Reshaping a minibinder against a DUF6922 domain

The surface this binder covers is mostly helical, a patch of leucine, isoleucine, methionine and aromatic side chains interspersed with charged ones. It belongs to a DUF6922 domain-containing protein from the bacterial candidate phyla, and the binder is a helical miniprotein of 79 residues.

Target: MKNVEAEQKIKQKIPHFLQPFLWSVNIDGLDVNEDKVYIINQILAFGDMKALAWIFKTYSLHELRDVFSRHGMRIYREAGFYFVKDILLGIREVFDPTKYVSTKF

Starting binder: MDEEFERLFERVGESDSKEAFKRFEYVIRFLAELGPLTRSELEEFRRRFLEKLINSEDPDELIEFVEEFIKRYREALKR

Predicted complex (target, then binder):
């Protein structure tokens, strides 16, 4: 695992097309592994189809489920929360939507 | 003013993802509120949806899949 990550770290920079969805930070300062909680939440909440495809290619389904379940951020639209939980991630447990859904939209 | 959201909205609006997300949100609400899909049908939808999301480079293909699913589902509910 570390050898694969080290070998691909030079080629697995965060693509520039993701910058609009990661608006609070400069992409140059992000690391795919160290900042995965922020990256995963932002892309799940706001990403387009290309961004979502990238995140499923970059992180395992287990990682995505783990971050969403244990480190979910309160940035989702209500329908987006259910779309991510039920369709994208296939999580069957009942979650408290108030931990995820923002009322600031 | 929400300039950050307007910029994100423009980026989403420049791709088919904005309309696709709105339609997917509708599908999720529809399925959750009416509950007519079996567990097996929902899992098959998920499998095909994720396959197309990950493997398709044409967002129209994914949108057409969801639209056809919704159309057939609504027709089944009328009976």
């Amino acid at each position: 695992m570390k050898n694969v990550e080290a070998e691909q770290k030079i080629k697995q920079k965060i693509p520039h097309f993701l910058q609009p969805f990661l608006w609070s930070v400069n992409i140059d300062g992000l690391d795919v592994n160290e900042d995965k909680v922020y990256i995963i939440n932002q892309i799940l909440a706001f990403g387009d189809m290309k961004a979502l495809a990238w995140i499923f290619k970059t992180y395992s389904l287990h990682e995505l489920r783990d971050v969403f379940s244990r480190h979910g951020m309160r940035i989702y639209r209500e329908a987006g929360f259910y779309f991510v939980k039920d369709i994208l991630l296939g999580i069957r447990e009942v979650f408290d939507p108030t931990k995820y859904v923002s009322t600031k939209f | 003013m929400d300039e950050e959201f307007e910029r994100l909205f423009e980026r989403v609006g420049e791709s088919d993802s904005k309309e696709a997300f709105k339609r997917f949100e509708y599908v999720i609400r529809f399925l959750a509120e009416l509950g007519p899909l079996t567990r097996s049908e929902l899992e098959e939808f998920r499998r095909r949806f994720l396959e197309k999301l990950i493997n398709s480079e044409d967002p129209d293909e994914l949108i057409e899949f969801v639209e056809e699913f919704i159309k057939r589902y609504r027709e089944a509910l009328k009976r």

Every verdict on binding comes from a prediction about the interface, and the structures too are computed rather than measured. Each round makes substitutions in the parent, the best design so far, and is judged against it.

Q: Round 1 changes binder A20, in helix 2, which has no steady contact with the target. What happens to predicted binding in the A20L variant?

A: It likely goes down, and the variant cannot be placed on the target with confidence. The contacts offer no explanation. The starting design remains the parent.

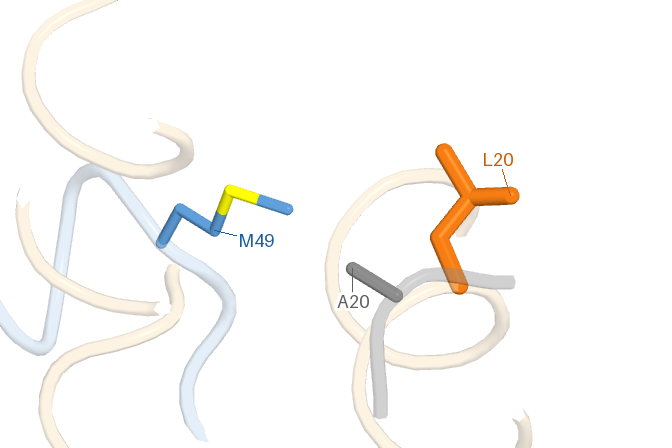
A20L near target M49, overlaid on the parent's pose, with the old side chain gray, the new one orange and target residues blue. Dashes in these pictures mark polar contacts in a single prediction; some don't hold up in repeat predictions, and the text doesn't count them.

Q: In round 2, binder E25 in helix 2 rests on target A79, and P59 in helix 4 on target M49. Up, down, or flat: predicted binding after E25A and P59E?

A: Up, and this becomes the parent. The pose shifts: A25 meets target F83, E59 stays on M49, and binder Y26 gains a hydrogen bond to target E78. Binder I28 leaves F83 and L62 leaves M49. A small, uncharged residue at 25 may let helix 2 settle against the hydrophobic surface, though either substitution could be responsible.

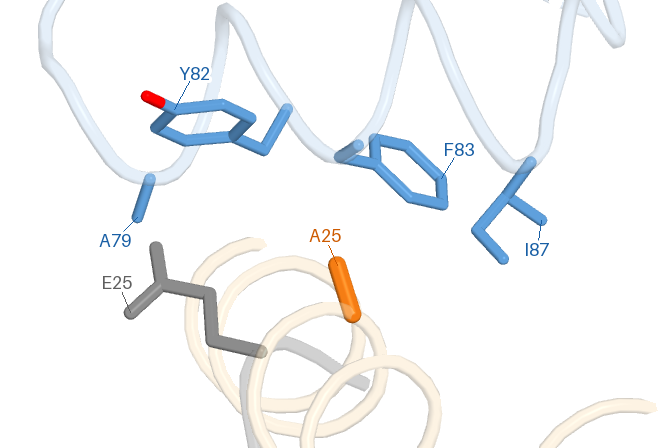
E25A with target A79, Y82, F83 and I87, the old binder overlaid on the new pose.

Q: Round 3 turns to binder E57, a loop residue that only grazes target K57. Does E57D hurt predicted binding?

A: No, it is essentially unchanged, and the parent stays. D57 has no steady contact, while the backbone of binder I54 gains a hydrogen bond to target K57. The glutamate's glancing touch probably contributes little.

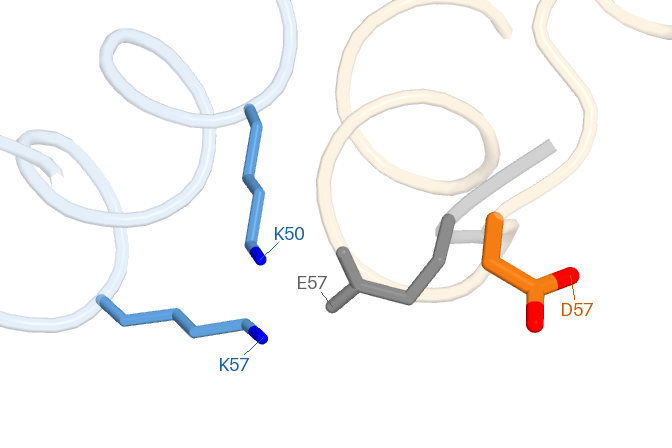
E57D with target K50 and K57.

Q: In round 4, binder A25 lies against target F83, and I54 in helix 3 against target F56 and K57. Evaluate A25E with I54E: is the predicted binder better, worse, or equivalent?

A: Far worse, with no reliable pose, so neither is kept. Both put a carboxylate where a nonpolar side chain meets an aromatic ring, which likely costs hydration without a good partner in return. The starting design accommodates E25, so I54E is a suspect, but it is not tested alone.

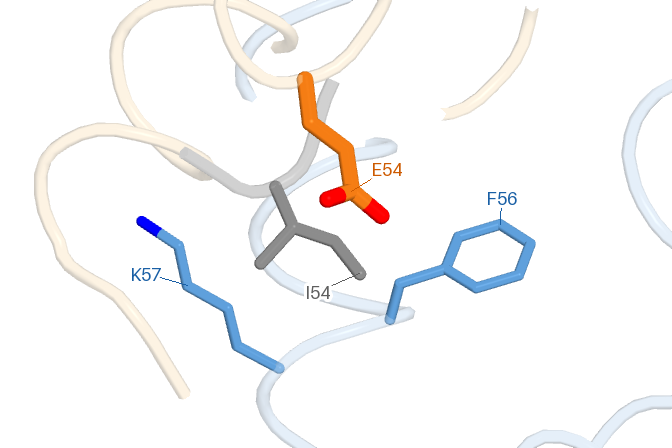
I54E with target F56 and K57, overlaid on the parent's pose.

Q: In round 5, binder R29 touches target Y82 and forms a salt bridge with D86, while binder L50 in helix 3 sits on target F56 and L88. Does the variant with R29N and L50R lose predicted affinity?

A: Yes, affinity is expected to fall, and the parent stays. N29 makes a hydrogen bond to D86 in place of the salt bridge. R50 reaches target F56, L61 and the L88 backbone, but brings its positive charge close to target R65. That repulsion and the lost ion pair are both plausible causes.

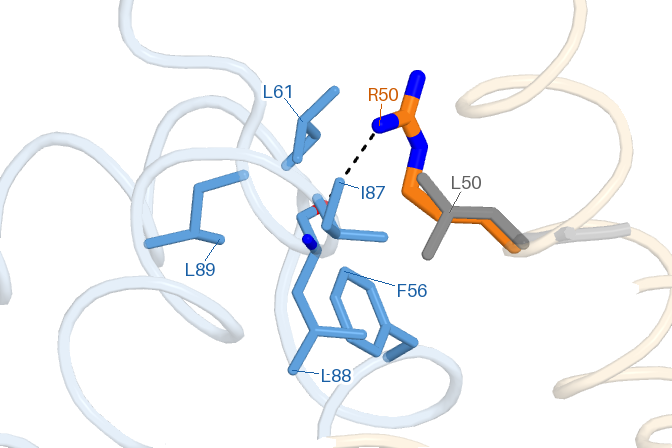
L50R with target F56, L61, I87, L88 and L89.

Q: Round 6 concerns binder F49 in helix 3, which contacts target F83, I87 and L88. Does F49I weaken the modelled interaction?

A: Yes, it is predicted to weaken greatly, and no dependable pose emerges. F49 stays. Isoleucine is also hydrophobic, so greasiness alone seems insufficient: the broad ring probably spans these side chains in a way that a shorter, branched residue cannot.

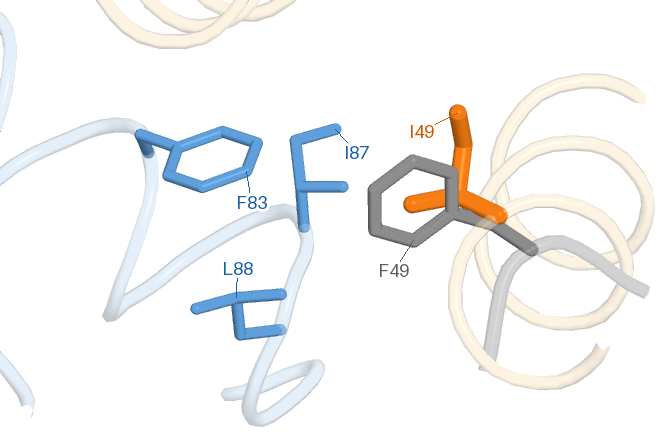
F49I with target F83, I87 and L88.

Q: Round 7 pairs binder L42, which brushes target I87 from helix 3, with F49 and its contacts to target F83, I87 and L88. What happens to predicted binding with L42H and F49D?

A: It likely goes far down, again without a trustworthy pose, and both are dropped. Aspartate removes the ring and puts a charge against hydrophobic residues. That could be enough, given round 6, though L42H may add to the loss.

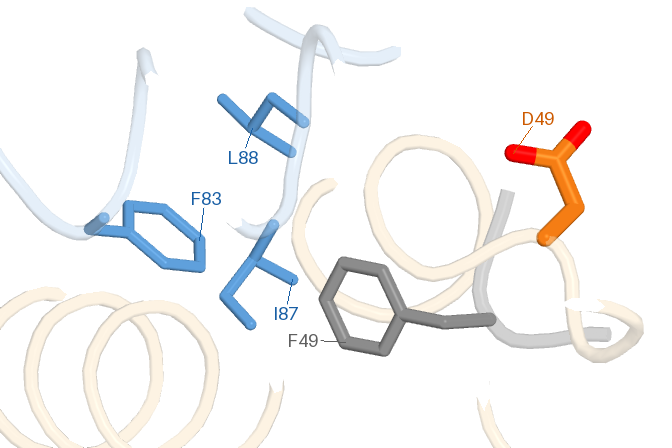
F49D with target F83, I87 and L88, overlaid on the parent's pose.

Q: Round 8 works in helix 2, where binder I28 now touches target I87 and A32 makes no steady contact. Up, down, or flat: predicted binding after I28V and A32L?

A: Up, and both pass into the new parent. V28 keeps I87, and L32 remains off the target. Elsewhere, binder F24 gains target I87, A25 gains Y82 and L62 regains M49, while binder F45 loses I87 and F49 loses L88. The pair may adjust how the helices sit together, but their shares cannot be separated.

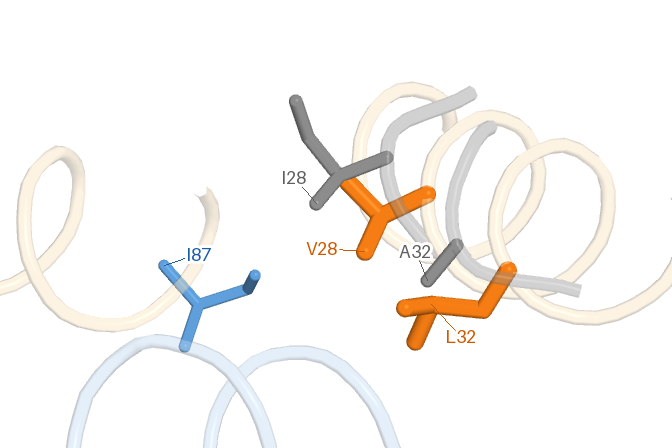
I28V and A32L with target I87.

Q: In round 9, binder F21 in helix 2 contacts target M49 and F83, and L53 in helix 3 nestles among target M49, L52, A53 and F56. Do F21A and L53F hurt predicted binding?

A: Yes, badly, and the parent stays. A21 retains only F83. F53 keeps M49 and L52 and reaches L88, but gives up A53 and F56. Moving bulk from one position to the other may leave a gap at 21 and a poor fit at 53.

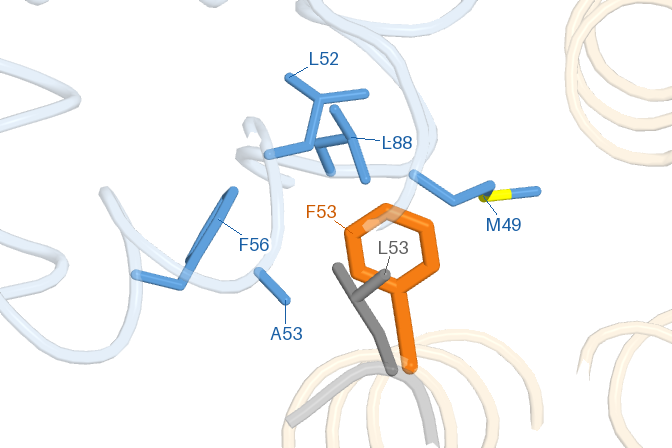
L53F with target M49, L52, A53, F56 and L88.

Q: In round 10, binder Y26 hydrogen-bonds to target E78 and the A79 backbone and leans on Y82, while binder E59 touches target M49. Evaluate Y26T with E59D: is the predicted binder better, worse, or equivalent?

A: Equivalent, so the parent stays. T26 has no steady contact, D59 holds M49, and binder K18 gains a hydrogen bond to the target G47 backbone. The tyrosine's contacts seem dispensable here, perhaps because exposed hydrogen bonds compete with water, or because the new one compensates.

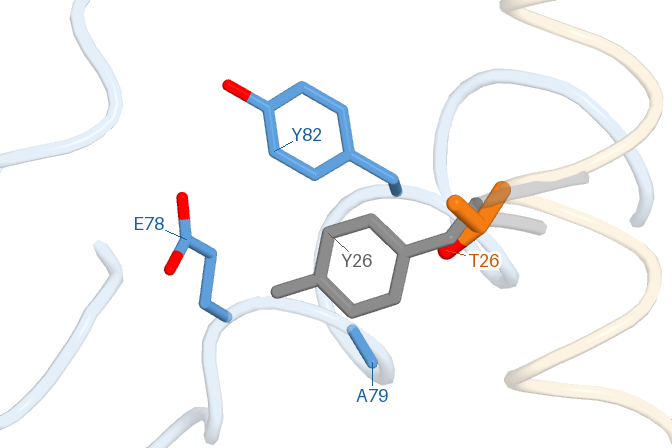
Y26T with target E78, A79 and Y82.

Q: In round 11, binder R29 touches target Y82 and L42 skims I87. Binder R46 in helix 3 lies over target I87 and G90, near the like charge of R65, and hydrogen-bonds to the I87 and L88 backbone. Does the variant with R29K, L42F and R46Y lose predicted affinity?

A: Yes, the expected loss is large, with no convincing pose, and none is kept. Arginine can donate hydrogen bonds to several carbonyls at a helix end, which tyrosine cannot match. That makes R46Y a plausible cause, though it is not isolated.

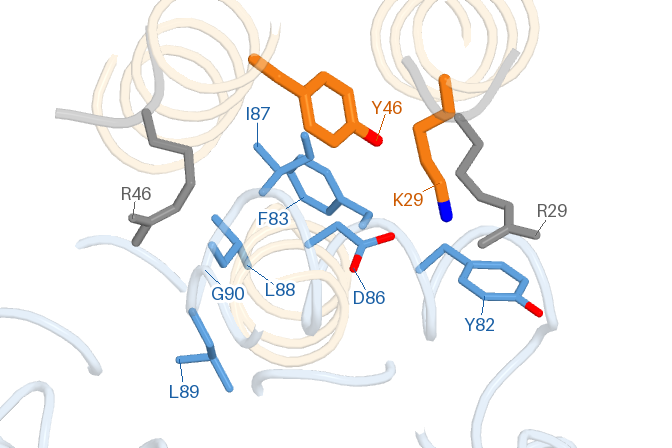
R46Y and R29K with target Y82, F83 and D86 through G90, overlaid on the parent's pose.

Q: In round 12, binder K18 in helix 2 lightly touches target F46 and D48, and binder F24 rests on target I87. Do K18E and F24H weaken the modelled interaction?

A: No, it is predicted to be essentially unaffected, and the parent stays. Neither new residue holds a steady contact. Binder A25 takes up target I87 and F21 gains L52, so neighbors may be making up for what is lost.

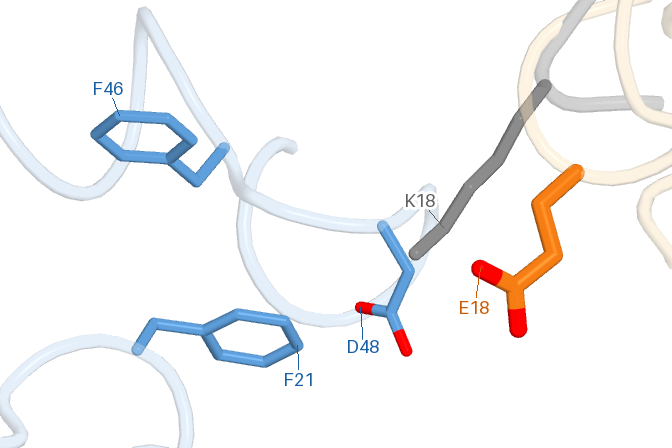
K18E with target F21, F46 and D48.

Q: In round 13, binder R29 lies on target Y82, and L62 in helix 4 on target M49. What happens to predicted binding with R29E and L62I?

A: It likely goes down, and both are dropped. The pose shifts, E29 loses touch with the target, and binder Y26 loses its hydrogen bond to target E78, while I62 keeps M49. A negative charge may be unwelcome near target E78 and D86, although L62I cannot be cleared.

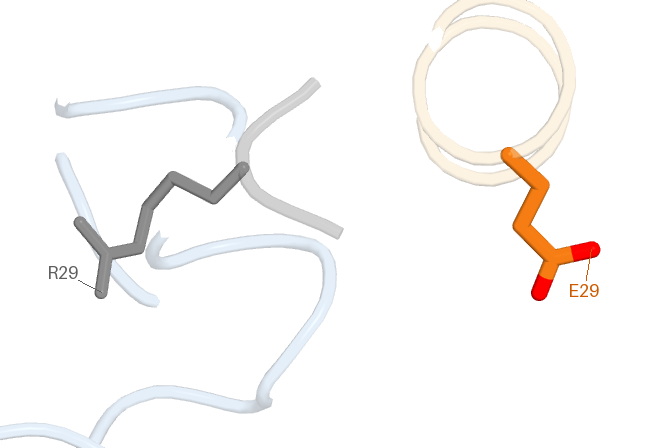
R29E, the old binder overlaid on the new pose, with no target residue near enough to draw.

Q: Round 14 changes only binder F21, which contacts target M49 and F83. Up, down, or flat: predicted binding after F21D?

A: Far down, and F21 stays. D21 makes no steady contact and the pose shifts, with binder F24, A25 and Y26 losing their contacts to target I87, Y82 and E78, respectively. Together with round 9, this suggests that a large hydrophobic side chain at 21 steadies helix 2 on the target.

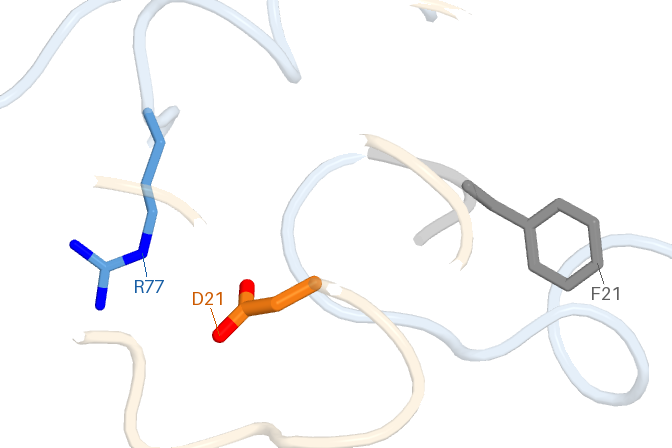
F21D with target R77, the old binder overlaid on the new pose.

Q: Round 15 returns to binder F24 and its contact with target I87. Does F24I hurt predicted binding?

A: No, it helps, giving a new parent. I24 touches both target F83 and I87, and binder F49 regains target L88. The compact, branched side chain probably fits here better than a ring. The same swap fares very differently at 49, so local shape appears to matter.

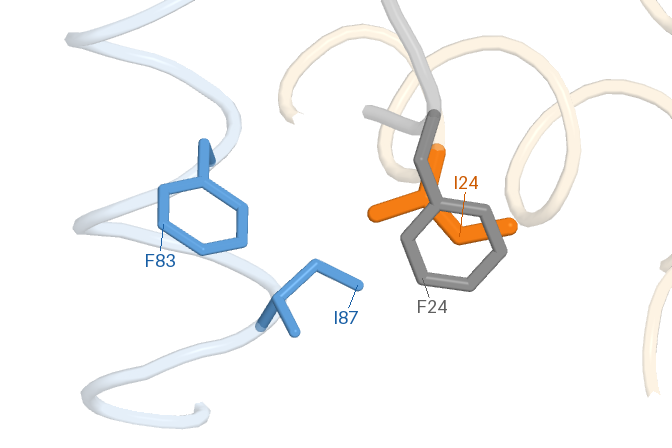
F24I with target F83 and I87.

Q: In round 16, binder I24 contacts target F83 and I87. Binder Y26 bonds to target E78 and touches A79 and Y82, and binder R29 touches Y82 and pairs with target D86. Evaluate I24Y, Y26R and R29H together: is the predicted binder better, worse, or equivalent?

A: Far worse, and the parent stays. Y24 has no steady contact, R26 keeps only A79, and H29 keeps Y82 without the salt bridge. Since Y26 seems dispensable in round 10, positions 24 and 29 are the likelier causes.

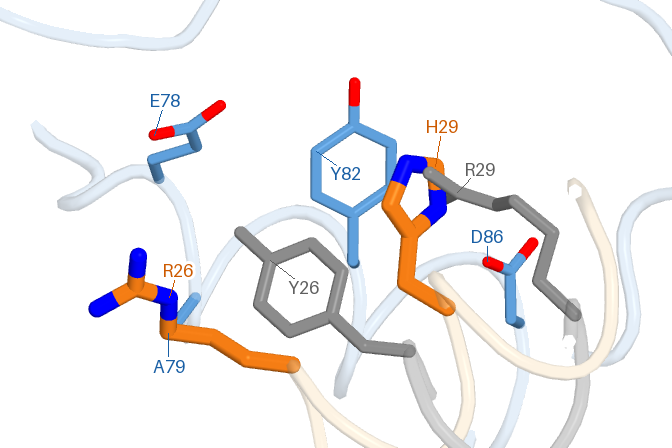
Y26R and R29H with target E78, A79, Y82 and D86.

Q: In round 17, binder F5 in helix 1 and E33 in helix 2 make no steady contact, while R39 in helix 3 lies against the like charge of target R92. Does the variant with F5L, E33D and R39Y lose predicted affinity?

A: No, it is expected to gain affinity, and it becomes the parent. L5 and D33 stay off the target, and Y39 rests on R92. Tyrosine removes the repulsion and offers a ring that could attract the cation. This is the most direct explanation, but the other substitutions may contribute.

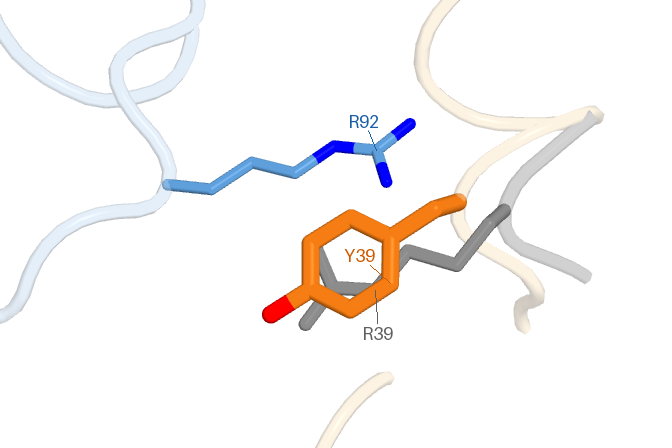
R39Y with target R92.

Q: In round 18, binder E43 in helix 3 just reaches target G90 and R92, and E59 touches target M49. Do E43F and E59D weaken the modelled interaction?

A: Yes, it is predicted to weaken, and neither is kept. F43 has no steady contact, D59 holds M49, and binder I24 loses target I87. E59D appears tolerated in round 10, so losing the negative charge near R92 may be the cause.

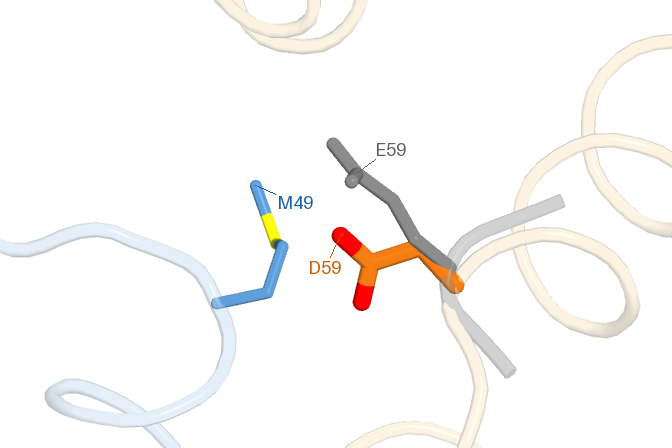
E59D with target M49.

The best design overall comes from round 17 and carries F5L, F24I, E25A, I28V, A32L, E33D, R39Y and P59E. It is predicted to bind far better than the starting design, with a confidently modelled interface.

Final binder: MDEELERLFERVGESDSKEAFKRIAYVVRFLLDLGPLTYSELEEFRRRFLEKLINSEDEDELIEFVEEFIKRYREALKR

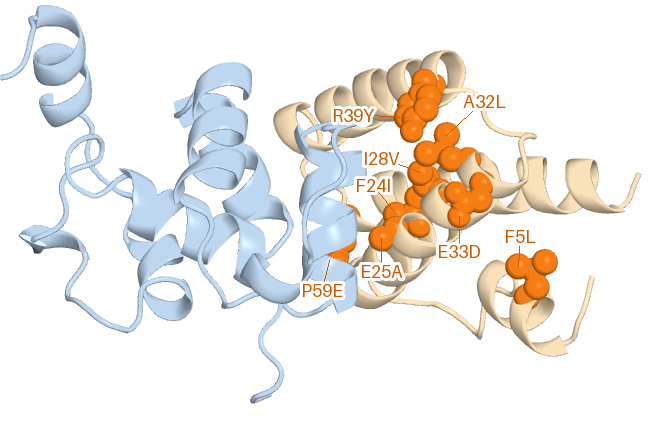
The final complex, target pale blue and binder pale orange, with side chains that differ from the start as orange spheres.

What does this target want? The predictions favor hydrophobic side chains shaped to its patch. Around target F83, I87 and L88, that means phenylalanine at binder positions 21 and 49, the clearest requirements, and isoleucine at 24. The best design adds small A25 and V28 there, and covers the target's M49 to F56 stretch with L50, L53 and I54, although the evidence for these comes from combined substitutions.

At the edges, with the same caution, the predictions favor binder R46 against the target's I87 and L88 backbone, binder R29 near target Y82 and D86, and tyrosine at 39, perhaps helped by E43, beside target R92. Binder positions 18, 26 and 57 appear more forgiving. The changes to avoid are shrinking the rings at 21 or 49, placing charges on the hydrophobic patch, and probably adding like charges beside target R65, D86 or R92.